Fitting a nanobody to a Streptomyces hexosaminidase

A surface of small side chains and exposed backbone gives a binder little to grip. This site on N-acetyl-beta-hexosaminidase from Streptomyces spectabilis combines a helix rich in alanine and serine, the loop after it, and a second helix bearing leucines and arginines. All structures and binding effects described here were computed, and none was measured.

Target sequence: MDVHALRSALRASGVPDGYHWIEGVHEPVPTPPDFVYLRGDGQGAWEVGTYERGAWQPLARGLDEAEACRRMLRLLT

Starting nanobody, numbered sequentially like the target: QVKLQQSGGGLVQPGGSLRLSCAASESISDFIGMGWYRQAPGNQRELVATILSRGKAYYADSVKGRFTISRDNAKNTVYLQMNNLEPGDTAVYYCNLVTLDDDDELEQYWGQGTQVTVSS

Predicted starting complex, target first:
């Protein structure tokens, strides 16, 4: 699973646009108050975590894309 | 091929309640979510509520606190309990099931639609 398939699945399943953030694919503006995020670390790995009231809180780092997508999907399903 | 059979709509007075049902013709172990959309004449179809494969539910702001979605896994059925109905809830309600196939391609199934009318 890649980030584009993940975004399509979340949107089709009715997960609100303000509840998730996927770098380069779905970055809501203005920044929502709370969401689950998936972002790159700039070195080919991915980080999944929660954003709460302005603070980015990593839950997992060093993930490949498929692992990161599955982790995000698990948090939101 | 999965079929979604809807029931439970009708005519109700404002402040009344209805319960919608949507039964899937077979079990789908790898589904992502099931939910309800609605469409009033002249409007776009809008999400009402969804329940995801691990039990998380999401609601449109307009129905929060009034509607409750639930799932009975043994019957492959989702329910939408609609309380304190308002004329603005009048629409055709569509059940939806979302899954990915083995190639991560999105698949969606839709029920036939159920009319809900809230009128004094």

In the starting model, the binder's CDR2 lay against target T77, with binder Y58 resting on target V15, P16 and Y19. CDR3 covered target M1, A9, A12 and S13.

Trial 1 combined Y58R and Q108R, a large predicted loss against the starting design. Binder Y58 had both packed on the target and hydrogen bonded to its L76 backbone, whereas Q108 in CDR3 only grazed target A12. The variant could not be placed reliably, so blaming the lost ring is an inference.

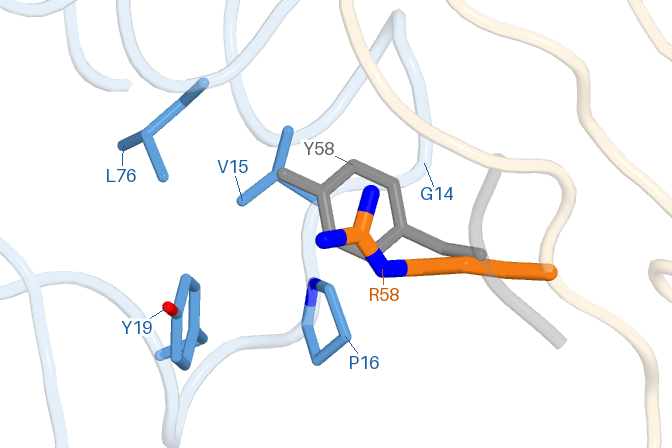
Y58R near target V15, P16 and Y19, with the old side chain gray, the new one orange and target residues blue. Here and below, any dashes link polar atoms that lie close in one sampled model; the text goes by what most predictions agree on, which may be fewer bonds.

In trial 2, R54D and L100M were computed to be strongly unfavorable. Binder R54 had touched target R74 and T77, and L100 had touched target M1. Aspartate might have been expected to relieve repulsion between the arginines, but no dependable complex emerged to explain the result.

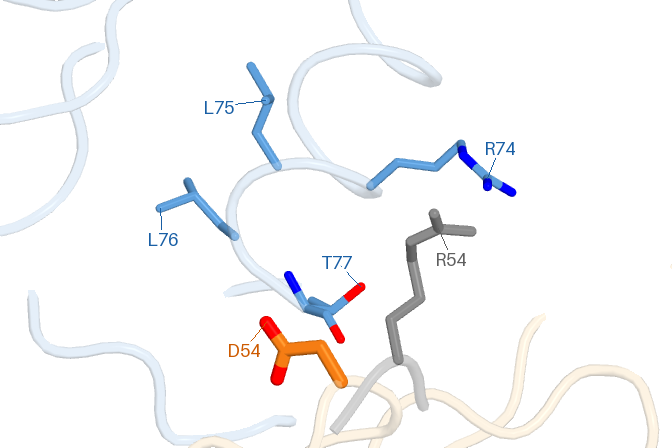
R54D beside target R74, L75, L76 and T77.

G55N and Y58Q, in trial 3, were predicted to impair binding severely. Binder G55 had shared a backbone hydrogen bond with target T77. The variant's position was uncertain, and losing either glycine's flexibility or tyrosine's flat face could have mattered.

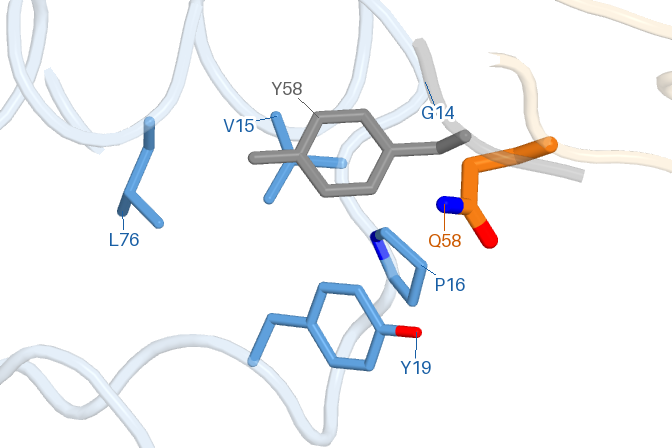
Y58Q near target V15, P16, Y19 and L76.

Trial 4 introduced I32L and S53R, which were predicted to be advantageous and were carried forward as the running best. In CDR1, I32 had only brushed the target, while the differently branched leucine settled on target L73 and T77. In CDR2, R53 gained a backbone-to-backbone hydrogen bond with target T77.

Elsewhere, binder R54 bonded to the target's R74 backbone, D104 formed a salt bridge with target R70, and L106 reached target S8. Framework residues Y37 and L47 let go of target A12 and G14, and T50 stopped packing on target S13. This suggests a shift toward the second helix, though neither edit can be credited alone.

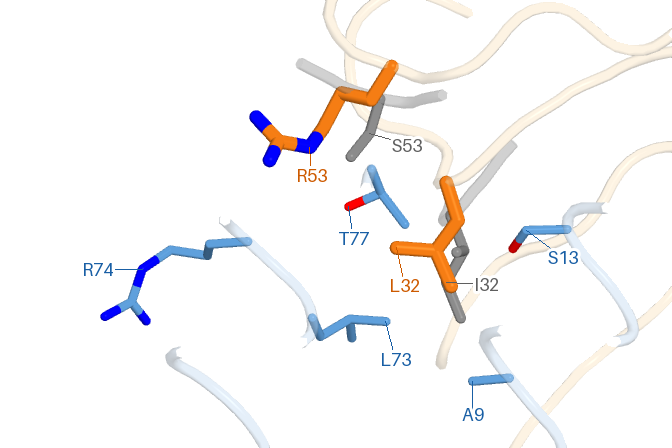
I32L and S53R with target A9, S13, L73, R74 and T77.

Trial 5 paired T50S with Y58K, for a large predicted loss against the new running best. Binder T50 had hydrogen bonded to the target's S13 backbone and packed against G14, but serine scarcely reached either. Lysine likewise gave up the ring's packing on target P16 and Y19, so two neighboring holds loosened together.

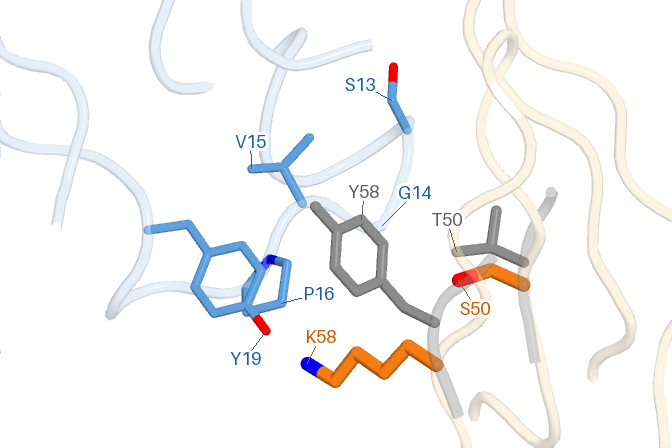
Y58K and T50S along target S13 to P16 and Y19.

Y58F and L106F, in trial 6, were computed to be unfavorable. Binder F58 still met target P16 and Y19, and F106 still covered target S8, A9 and A12. These unchanged contacts do not explain the loss.

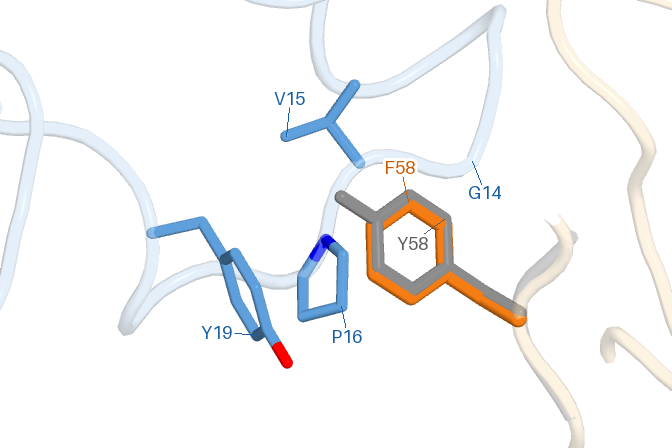
Y58F beside target G14, V15, P16 and Y19.

Trial 7 made G33A and D104E, which were predicted to improve binding, and both joined the running best. In CDR1, glycine had made no steady contact, whereas alanine's methyl group could rest on target S13. In CDR3, glutamate kept the salt bridge to target R70 and the contact with M1, and now also packed against R70. Each edit added one carbon and plausibly filled a small gap, but their contributions were not separated.

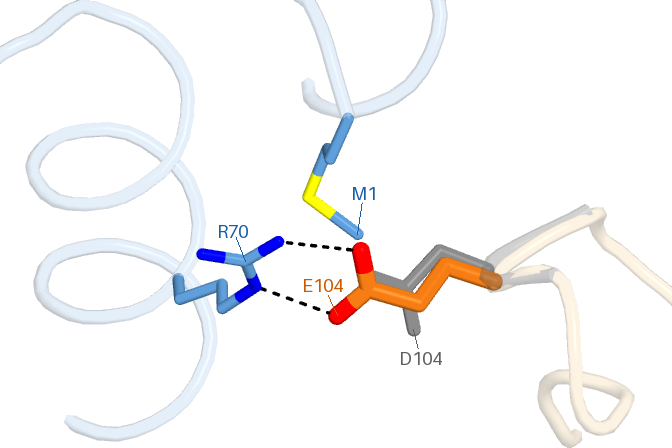
D104E with target M1 and R70.

In trial 8, R54S and K56R were predicted to be tolerated, with no clear change, and were not kept. Binder S54 lost arginine's bond to the target's R74 backbone, but retained the backbone bond to T77 and made another hydrogen bond there, perhaps in compensation. Binder K56 by now had no steady contact, and arginine merely grazed target Y19.

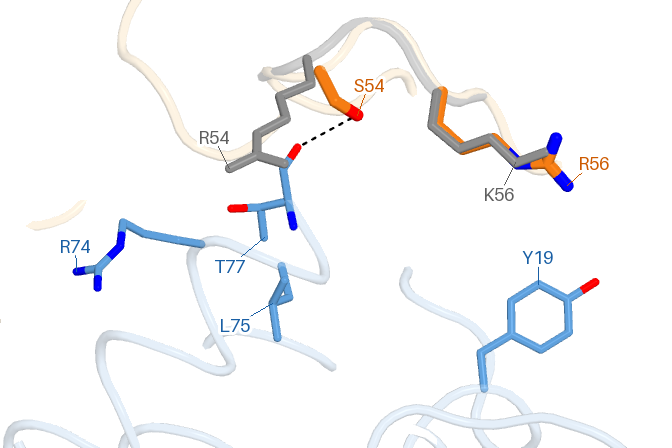
R54S and K56R near target Y19, R74, L75 and T77.

Trial 9, K56R with Q108E, was computed to be neutral, leaving the running best unchanged. Neither side chain at binder position 56 engaged the target steadily. E108 packed on target A12 more than glutamine had, without evident benefit.

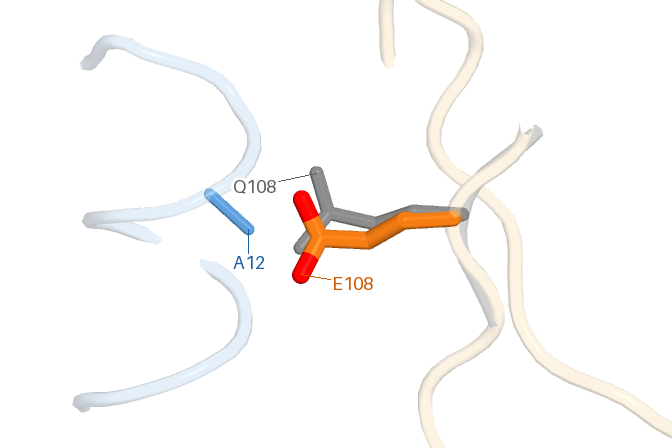
Q108E beside target A12.

R54S and Y58H, in trial 10, brought neither a predicted gain nor a loss and were not adopted. Binder S54 again bonded to target T77. Histidine lost contact with target V15, which binder L52 picked up, but stayed on P16 and Y19. A smaller aromatic ring apparently sufficed in this setting.

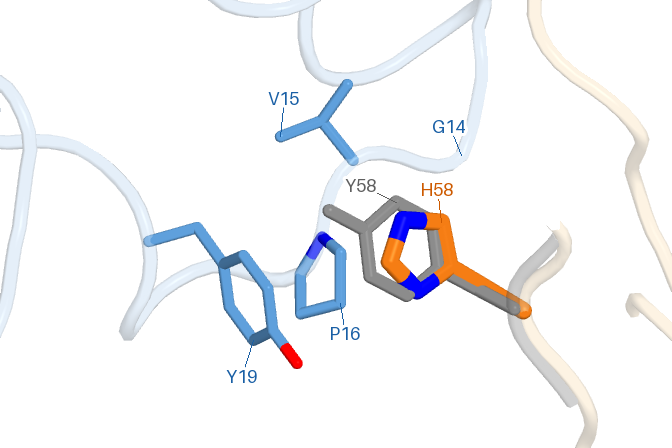
Y58H with target G14, V15, P16 and Y19.

Trial 11 combined Y58R with E104D and was predicted to be severely damaging. Binder R58 packed on target P16 and Y19 and even hydrogen bonded to Y19, but it left V15, while binder T50 came off target G14. D104 kept the salt bridge to target R70 without packing on it. A flexible, charged chain probably replaces a ring poorly here, although the reversion may share the blame.

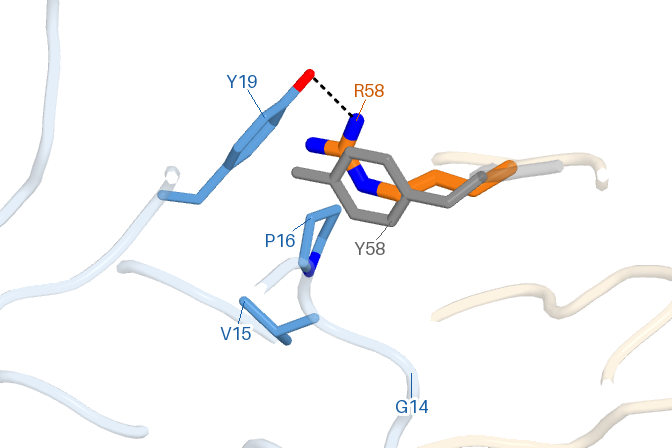
Y58R beside target G14, V15, P16 and Y19.

In trial 12, R53Y and Y58H gave a predicted loss. Binder Y53 retained the backbone bond to target T77, but lost arginine's packing there and its hydrogen bond to the R74 backbone. Histidine made the same contacts as in trial 10, where it was tolerated alongside R54S, so suspicion falls mainly on R53Y.

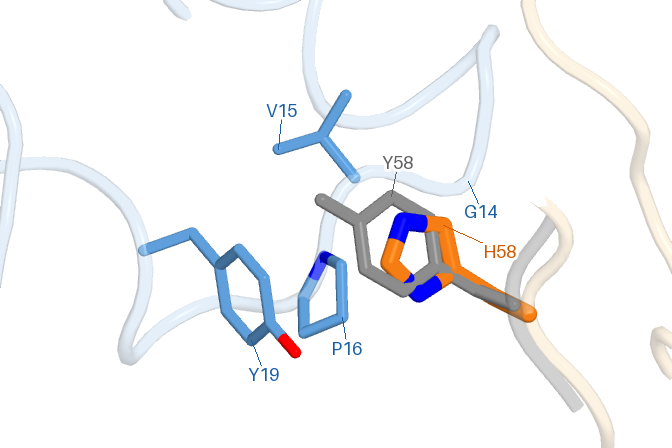
Y58H near target G14, V15, P16 and Y19.

L52R and R54I, in trial 13, were predicted to impair binding. Binder R52 kept leucine's contacts with target S13 and T77, and added V15 and a bond to the L76 backbone. However, binder Y58 came away from target P16 and Y19, and I54 lacked the bond to the target's R74 backbone. The long arginine may have gained its contacts by displacing the tyrosine.

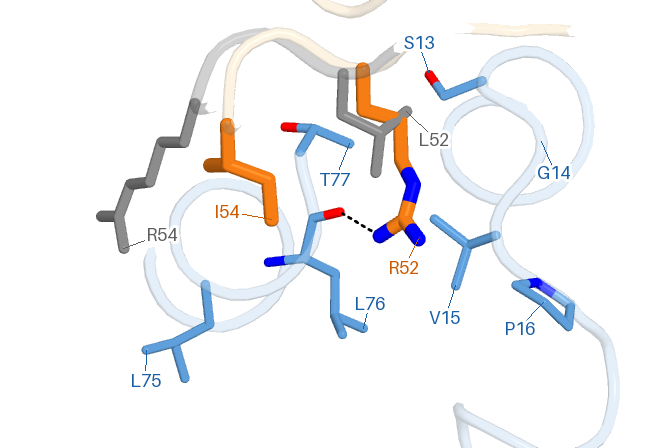
L52R and R54I with target S13 to P16 and L75 to T77.

Trial 14 tested L52Y and Y58F, a pair computed to be unfavorable. Binder Y52 hydrogen bonded to the backbone of target S13, G14 and V15, but T50 lost its hold on that stretch, and F58 packed only on target Y19. Again, a larger residue at 52 seems to have competed with its neighbors.

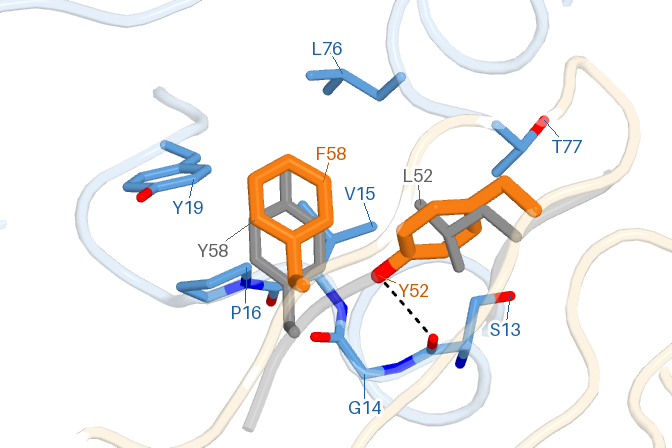
L52Y and Y58F near target S13 to P16, Y19 and T77.

With L32R and R54L, trial 15 produced a large predicted loss. Binder R32 kept target T77 but lost L73, a natural partner for leucine. L54 gave up arginine's hydrogen bonds and hardly reached target T77, from which binder R53 also detached. The hold on the end of the second helix appears to have unraveled.

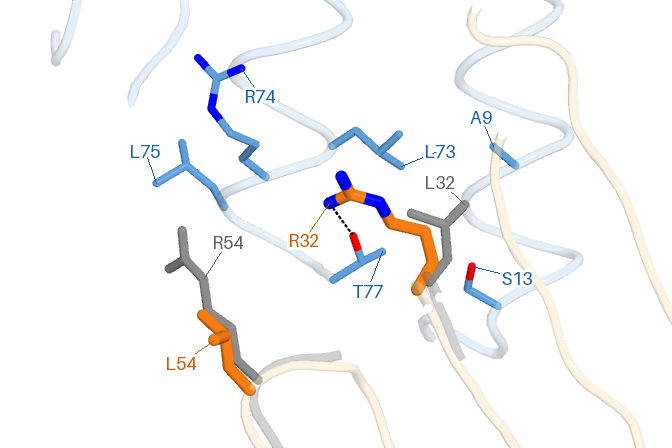
L32R and R54L with target A9, S13, L73 to L75 and T77.

Trial 16 made T50D and R53F, which were predicted to be highly damaging. Binder T50 and R53 had bonded to the backbone of target S13 and R74, respectively. Burying a carboxylate near backbone carbonyls could be costly, and a phenyl ring cannot donate arginine's hydrogen bonds, but without a reliable pose both explanations remain conjecture.

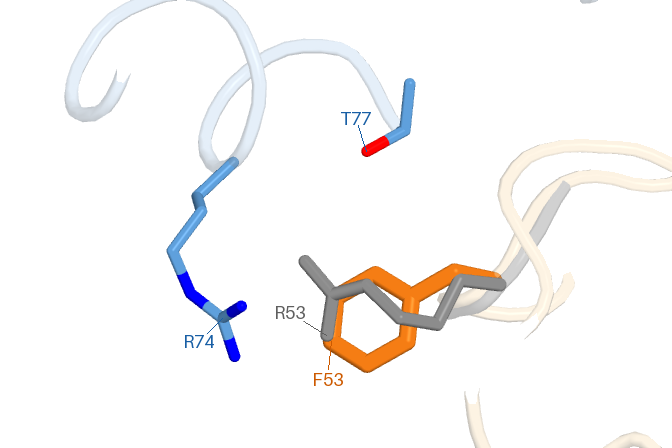
R53F, laid onto the earlier design's pose, beside target R74 and T77.

The best design overall came from trial 7 and carried I32L, G33A, S53R and D104E. It showed a large predicted gain over the start, with a confidently modelled interface.

Final sequence: QVKLQQSGGGLVQPGGSLRLSCAASESISDFLAMGWYRQAPGNQRELVATILRRGKAYYADSVKGRFTISRDNAKNTVYLQMNNLEPGDTAVYYCNLVTLDDDEELEQYWGQGTQVTVSS

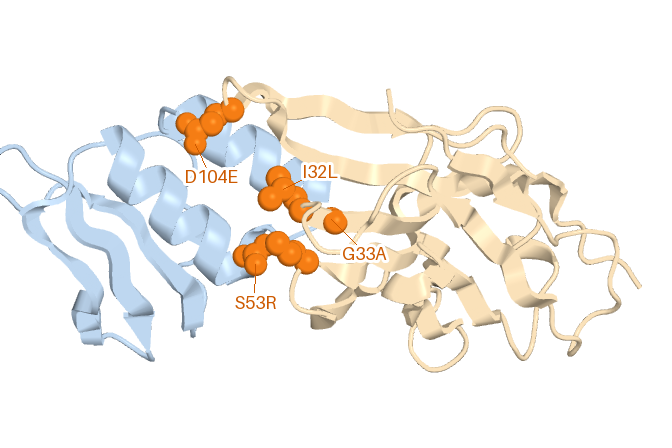
The final complex, with the target pale blue, the binder pale orange and side chains that differ from the start as orange spheres.

For this target, the predictions favor close packing combined with hydrogen bonds to exposed backbone. At the second helix, that means binder leucine at 32 against target L73, arginine at 53 bonding to the backbone of target R74 and T77 despite the nearby like charge, and glutamate at 104 paired with target R70. Along the first helix and its loop, they favor binder alanine at 33, threonine at 50 and leucine at 52 around target S13, with the aliphatic V98, L100 and L106 covering target M1, S8, A9 and A12. Binder position 58 appears to need a ring against target P16 and Y19, with tyrosine the best supported.

Binder positions 56 and 108 showed some latitude, and 54 accepted serine. The predictions argue against arginine, lysine or glutamine at 58, extra bulk at 52, charge at 32 or 50, and aliphatic or acidic residues at 54, though each preference is inferred from paired edits.